The target was a host attachment protein from Roseobacteraceae. Its binding site combined an exposed strand edge with a largely hydrophobic surface, bordered by a helix and by basic side chains.

Target sequence: MKPVVTWIVLANAREARVVAHHGPGKGLVELPEQRWRAEKAPQPRDRAGVGHSIAGPGIAAVEQSDAQLHIDTRFAQDIVRRLGRSLDAKHFERLVLVAGPHMLGLLRAHLTDRLRDVITGEIVKDLSTQPMDVLEARLGDVIAV

Starting minibinder, 64 residues: DDDDDDDDEKEITIRFKNKNGRWKTFRVDSDEVSDPDALDILLIRLEFADDPDKARKRIEELLQ

The two are predicted to dock like this:
Amino acid sequence: MKPVVTWIVLANAREARVVAHHGPGKGLVELPEQRWRAEKAPQPRDRAGVGHSIAGPGIAAVEQSDAQLHIDTRFAQDIVRRLGRSLDAKHFERLVLVAGPHMLGLLRAHLTDRLRDVITGEIVKDLSTQPMDVLEARLGDVIAV
Amino acid sequence: DDDDDDDDEKEITIRFKNKNGRWKTFRVDSDEVSDPDALDILLIRLEFADDPDKARKRIEELLQ
């Protein structure tokens, strides 16, 4: 019998990656095909070479905040859709979400029931930028019995 | 509605589903637990879901 495969999604609002855990003593294996990046916000610099030419900085900051939230939401939706396809393809049996409060909230808001059923853990922290050699070295000492 | 400062950055919240299907929450001080340690703690809880005392002992060894 194969060990249960757990996918650990390490995400923030700009990027996500997937690390697989294949059972005790196996460590973590990053899945390079499962690296995802958010869209960049529209940049008006191409048109003027100078920043925004709108009426005031307060209006520009509000519009940028709304645009960023929309991009973050679309990225969360994209992550959920990709995870759903991989779950349907039986690439994993359990799911762990690792993200800071903002991105985890967006992901939770868009999870399907099928994905919610297989989530077994969550860490409310942005670990998406941690080097894999740091993550892998710790598991051998802690879990490898 | 601006995003408020969230003091959750001082605590790392770890949630896991035990063998009975119930969610448990484990909060650690971010000053005492490094970012990689939080992942190791979760994986220990998942690995030893049937033996909470063994999980606790392994976490204590991790954190010294």

The binder's first strand paired with the target backbone at T120, E122 and V124, while its first helix laid L39, L42 and L43 against target residues including I8, I123 and L139. All structures and effects described here were computed by a predictive model, and none was measured.

The first step combined D7Y, D35P, D37E and L46I, a predicted gain for binding that made this variant the current lead. Binder I46 reached target R94 as well as T120, E37 added side-chain packing to the salt bridge with target R138, and Y7 met target P101. P35 gave up a salt bridge to target K125. No single substitution could be credited.

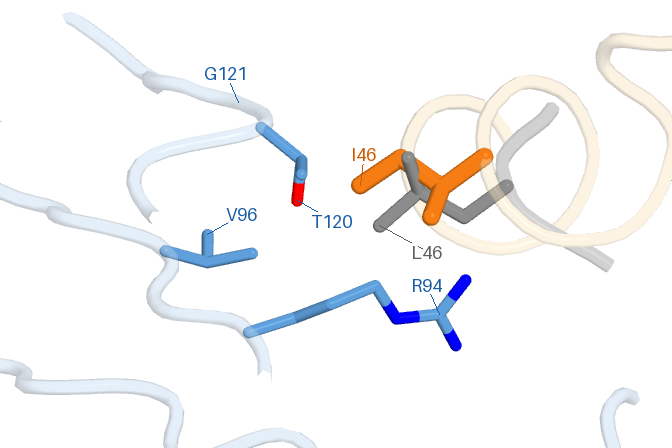
L46I beside target R94, V96, T120 and G121, with the old side chain gray, the new one orange and target residues blue. In every panel, a dashed line is a polar contact in that particular model; a bond that most other predictions lack is treated as absent in the text.

With W23F, the modelled binder held the target about as firmly, and the current lead stood. Tryptophan had covered target I119 through E122, whereas the smaller ring kept only I119. A new hydrogen bond from binder K17 to the backbone of target D117 may have compensated.

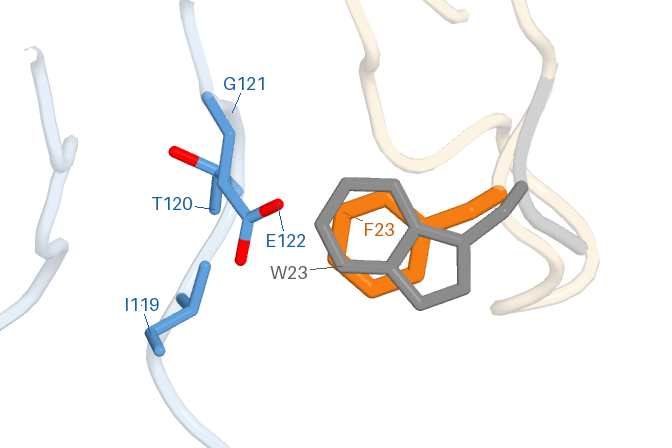
W23F beside target I119, T120, G121 and E122.

With E9R, I12V, L42Q and R58K, predicted affinity fell sharply, and the set was dropped. The model could not place this variant reliably. L42 had rested against target G121, E122 and I123, so a polar amide in that sheltered position was a plausible, unproven cause.

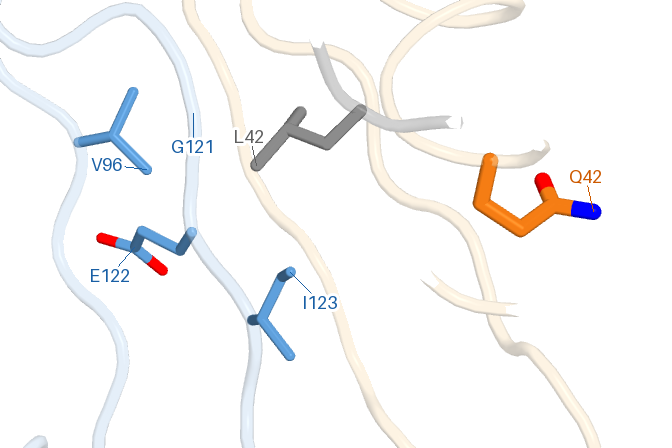
L42Q, laid onto the earlier design's pose, near target V96, G121, E122 and I123.

The binder bearing D40A was predicted to engage the target more tightly than the current lead, and replaced it. Alanine at this first-helix position lost a salt bridge to target R138 but stayed against L139. This greasy patch probably suited a methyl group better than a carboxylate, which is costly to strip of water.

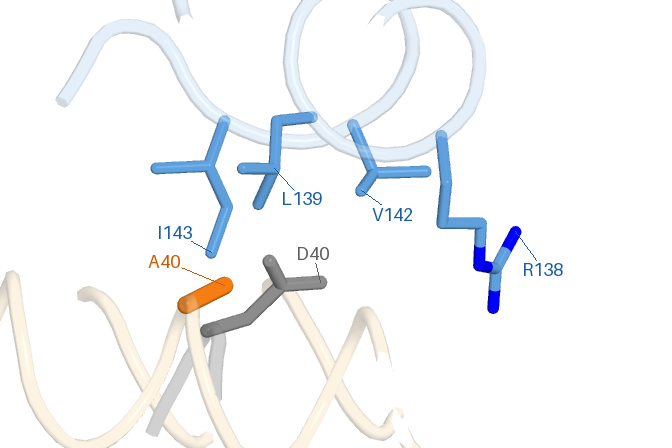
D40A beside target R138, L139, V142 and I143.

Given E37P and E47M, the model expected greatly diminished binding, and neither was kept. Both first-helix glutamates had formed salt bridges, to target R138 and R94 respectively. Methionine's contacts with target H21, P24 and I143 apparently could not offset the combined loss.

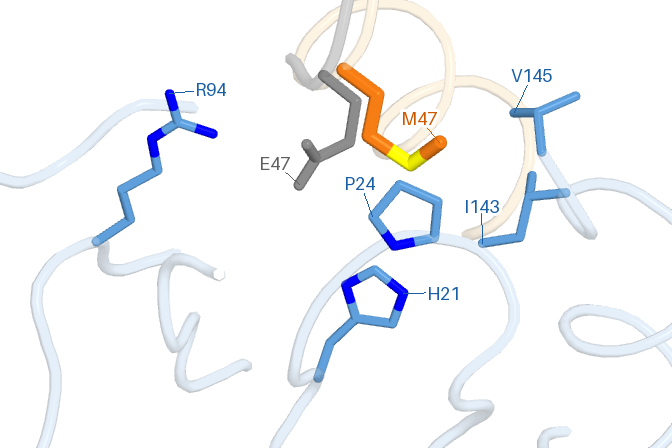
E47M among target H21, P24, R94, I143 and V145.

After P36G, E37D, I46L and E47D, the binder was expected to bind much as before, leaving the current lead in place. Binder D37 preserved the bridge to target R138. Positions 46 and 47 both lost target R94, but D47 formed a hydrogen bond to target H21, so the changes may have balanced.

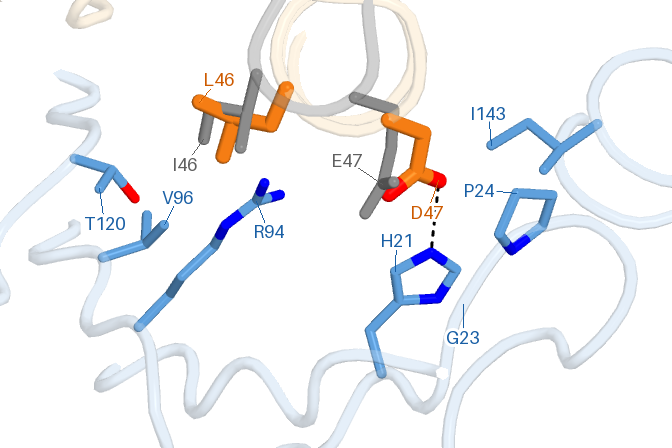
E47D and I46L near target H21, P24, R94 and T120.

D5Y with P36G was a large predicted gain for binding, and both were carried forward. Position 5, in the binder's acidic tail, had no lasting target contact before or after. Glycine only grazed target L135 and R138, where proline had rested, while binder P35 gained target V134 and binder L43 gained H21. The helix may have settled differently, although P36G had also appeared in the preceding neutral set.

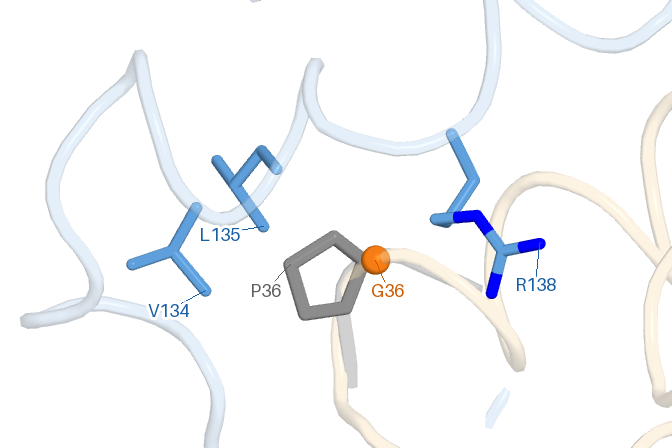
P36G beside target V134, L135 and R138.

With E11F, L39M, L43A and R58I, the modelled binder held the target less firmly, and the set was discarded. Binder L43 had spanned target H21, L139 and V145, whereas alanine scarcely reached L139. M39 retained target I8, and positions 11 and 58 remained peripheral, suggesting that lost bulk at 43 was the main cost.

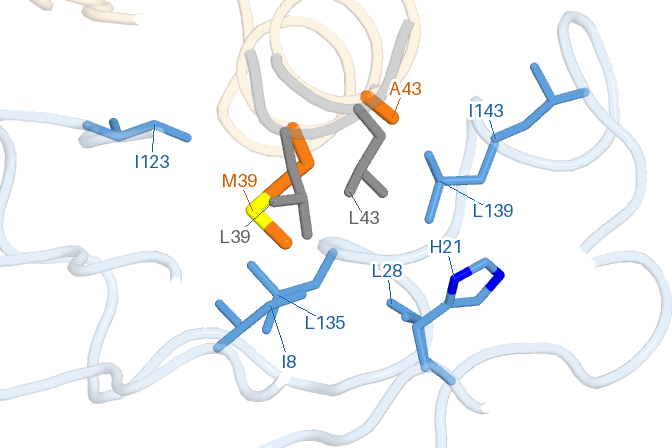
L39M and L43A near target I8, H21, L135 and L139.

With F16W and E47Y, predicted affinity stayed about where it was, and the pair was not adopted. Either ring at strand position 16 merely brushed target T120 and G121. Binder Y47 exchanged the salt bridge to target R94 for a hydrogen bond to H21 and contact with P24.

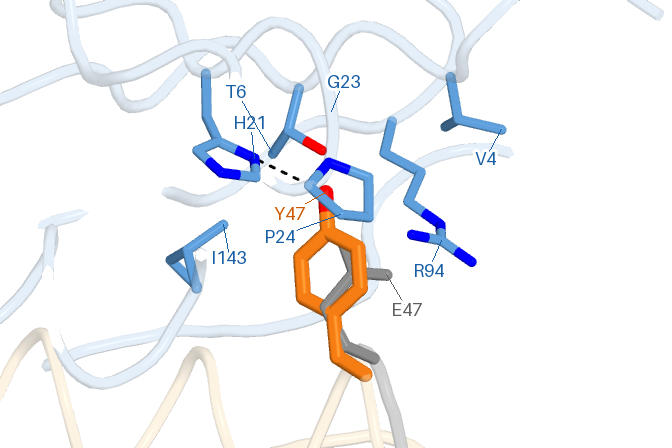
E47Y near target H21, P24, R94 and I143.

The binder bearing E47Y alone was predicted to engage the target about as tightly as the current lead, which was retained. Tyrosine again met target H21 and P24, and also hydrogen-bonded to the backbone of V4. The R94 bridge thus seemed replaceable by other polar contacts.

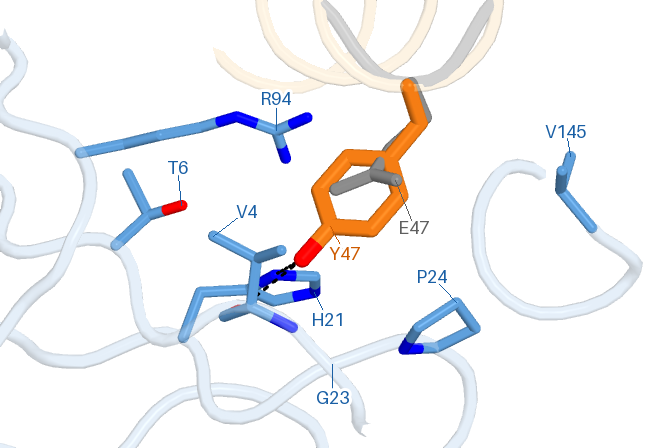
E47Y near target V4, H21, P24 and R94.

Given E11V and P35D, the model expected essentially unaltered binding, and neither was taken up. Position 11 had hardly engaged the target. Binder D35 gained a salt bridge to target K125 and a hydrogen bond to Q130, perhaps offset by losing target V134 and the backbone bond from binder E9 to K125.

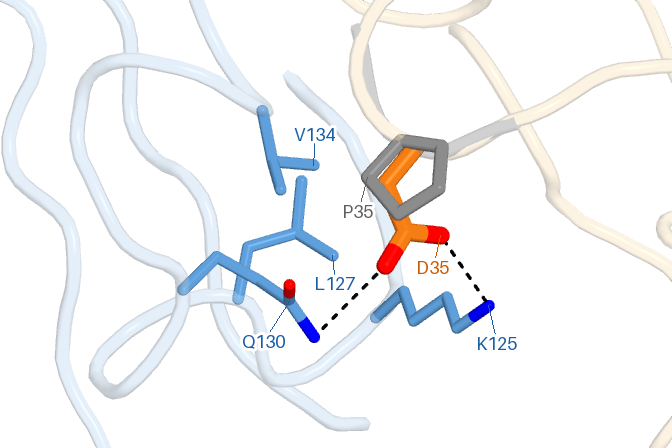
P35D beside target K125, L127, Q130 and V134.

After D1S, T13I, F16W and R58L, the binder was predicted to bind more tightly and became the current lead. I13 kept the backbone pairing with target V124 while offering it a more hydrophobic, strand-favoring neighbor, and binder W23 gained target E122. S1 and L58 made no lasting contact and W16 very little, leaving the source of the gain uncertain.

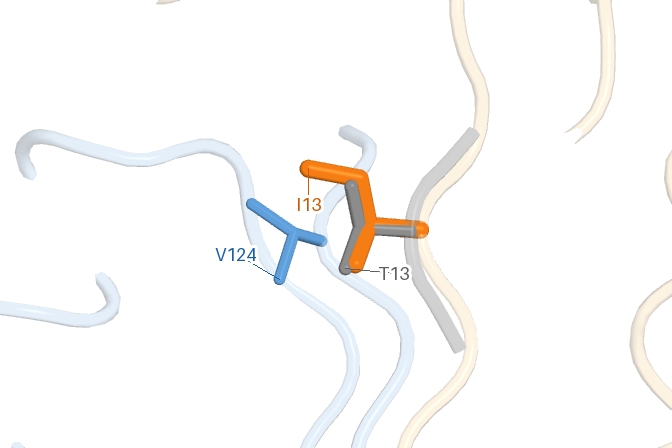
T13I beside target V124.

E37P alone was a predicted loss for binding and was rejected. Glutamate had both lain against target R138 and paired with its charge, whereas proline only skimmed A137 and R138. This supported a role for an acid at binder position 37.

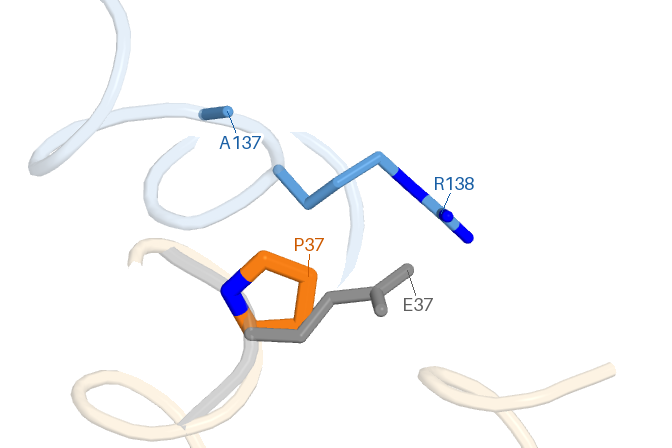
E37P beside target A137 and R138.

With Y7F, the modelled binder held the target far less firmly, so tyrosine stayed. Neither ring made a persistent target contact from the tail. Binder W23 lost target E122 and binder L62 lost V142, but the contacts did not explain so large an effect from one hydroxyl.

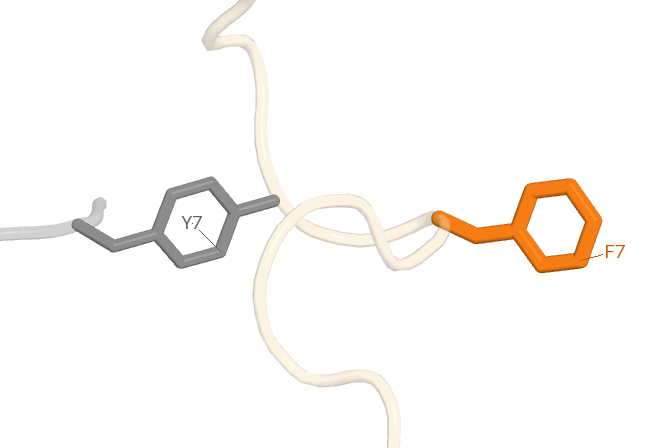
Y7F, with the old binder laid onto the new pose and no target residue close enough to draw.

With I12K, E47Q, L58R and L62F, predicted affinity fell steeply, and the current lead was kept. Binder I12 had leaned on target K125; lysine lost that contact, possibly through charge repulsion. Q47 lost the bridge to target R94 without a replacement hydrogen bond. In the second helix, F62 still touched target R138 and V142 but lacked the earlier backbone bond to R138.

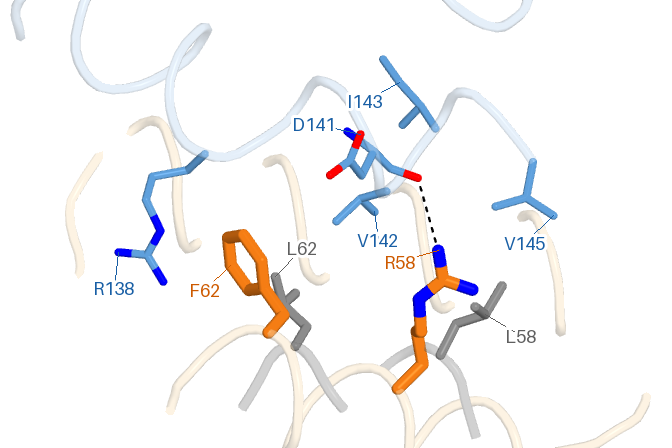
L62F and L58R near target R138, V142 and V145.

The binder bearing Y5D, L42A, I46L and L58R was predicted to engage the target less tightly than the current lead and was set aside. A42 kept target I123 but lost V96 and G121, and binder L46 no longer reached R94. Thinner packing was a reasonable explanation, though the reversions at 5 and 58 could also have contributed.

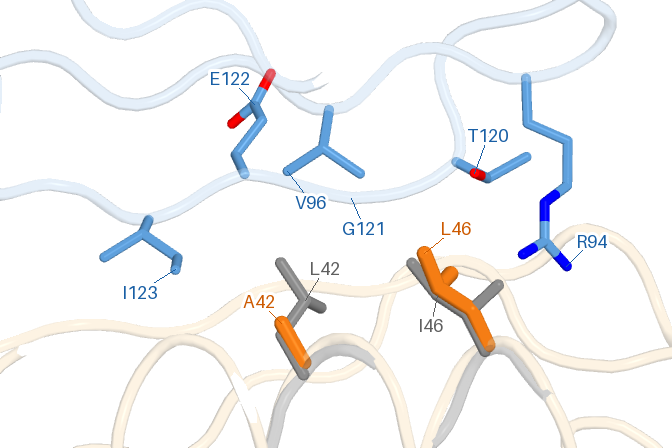
I46L and L42A near target R94, V96, T120, G121 and I123.

The best design overall carried D1S, D5Y, D7Y, T13I, F16W, D35P, P36G, D37E, D40A, L46I and R58L. Its interface was confidently modelled, and its predicted binding was far better than at the start.

Final sequence: SDDDYDYDEKEIIIRWKNKNGRWKTFRVDSDEVSPGEALAILLIRIEFADDPDKARKLIEELLQ

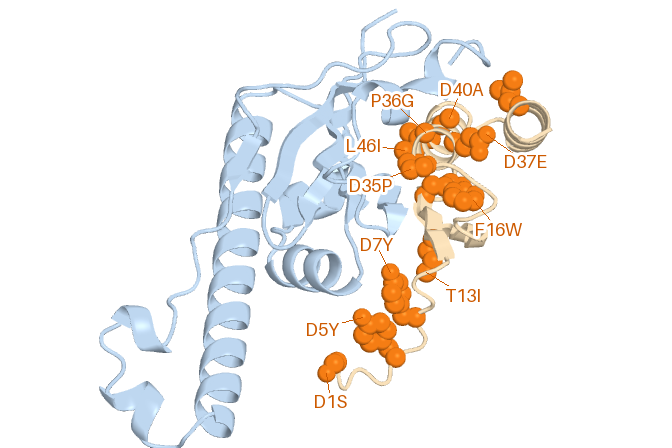
The final complex, with the target pale blue, the binder pale orange and side chains that differ from the start as orange spheres.

The predictions favored a binder that paired positions 13, 15 and 17 with the backbone of target V124, E122 and T120, supported by isoleucines at 12 and 13 and an aromatic ring at 23. Along the first helix, they favored substantial hydrophobic side chains at 39, 42, 43 and 46, alanine over aspartate at 40, and an acid at 37 facing target R138. Position 47 tolerated residues that made a polar bond to target R94 or H21. Binder Y5 and G36 were favored as a pair, and Y7 for reasons the contacts left open. The changes to avoid were proline at 37 and phenylalanine at 7 and, on the weaker evidence of combined substitutions, small or polar residues at 42, alanine at 43, lysine at 12, and methionine or glutamine at 47.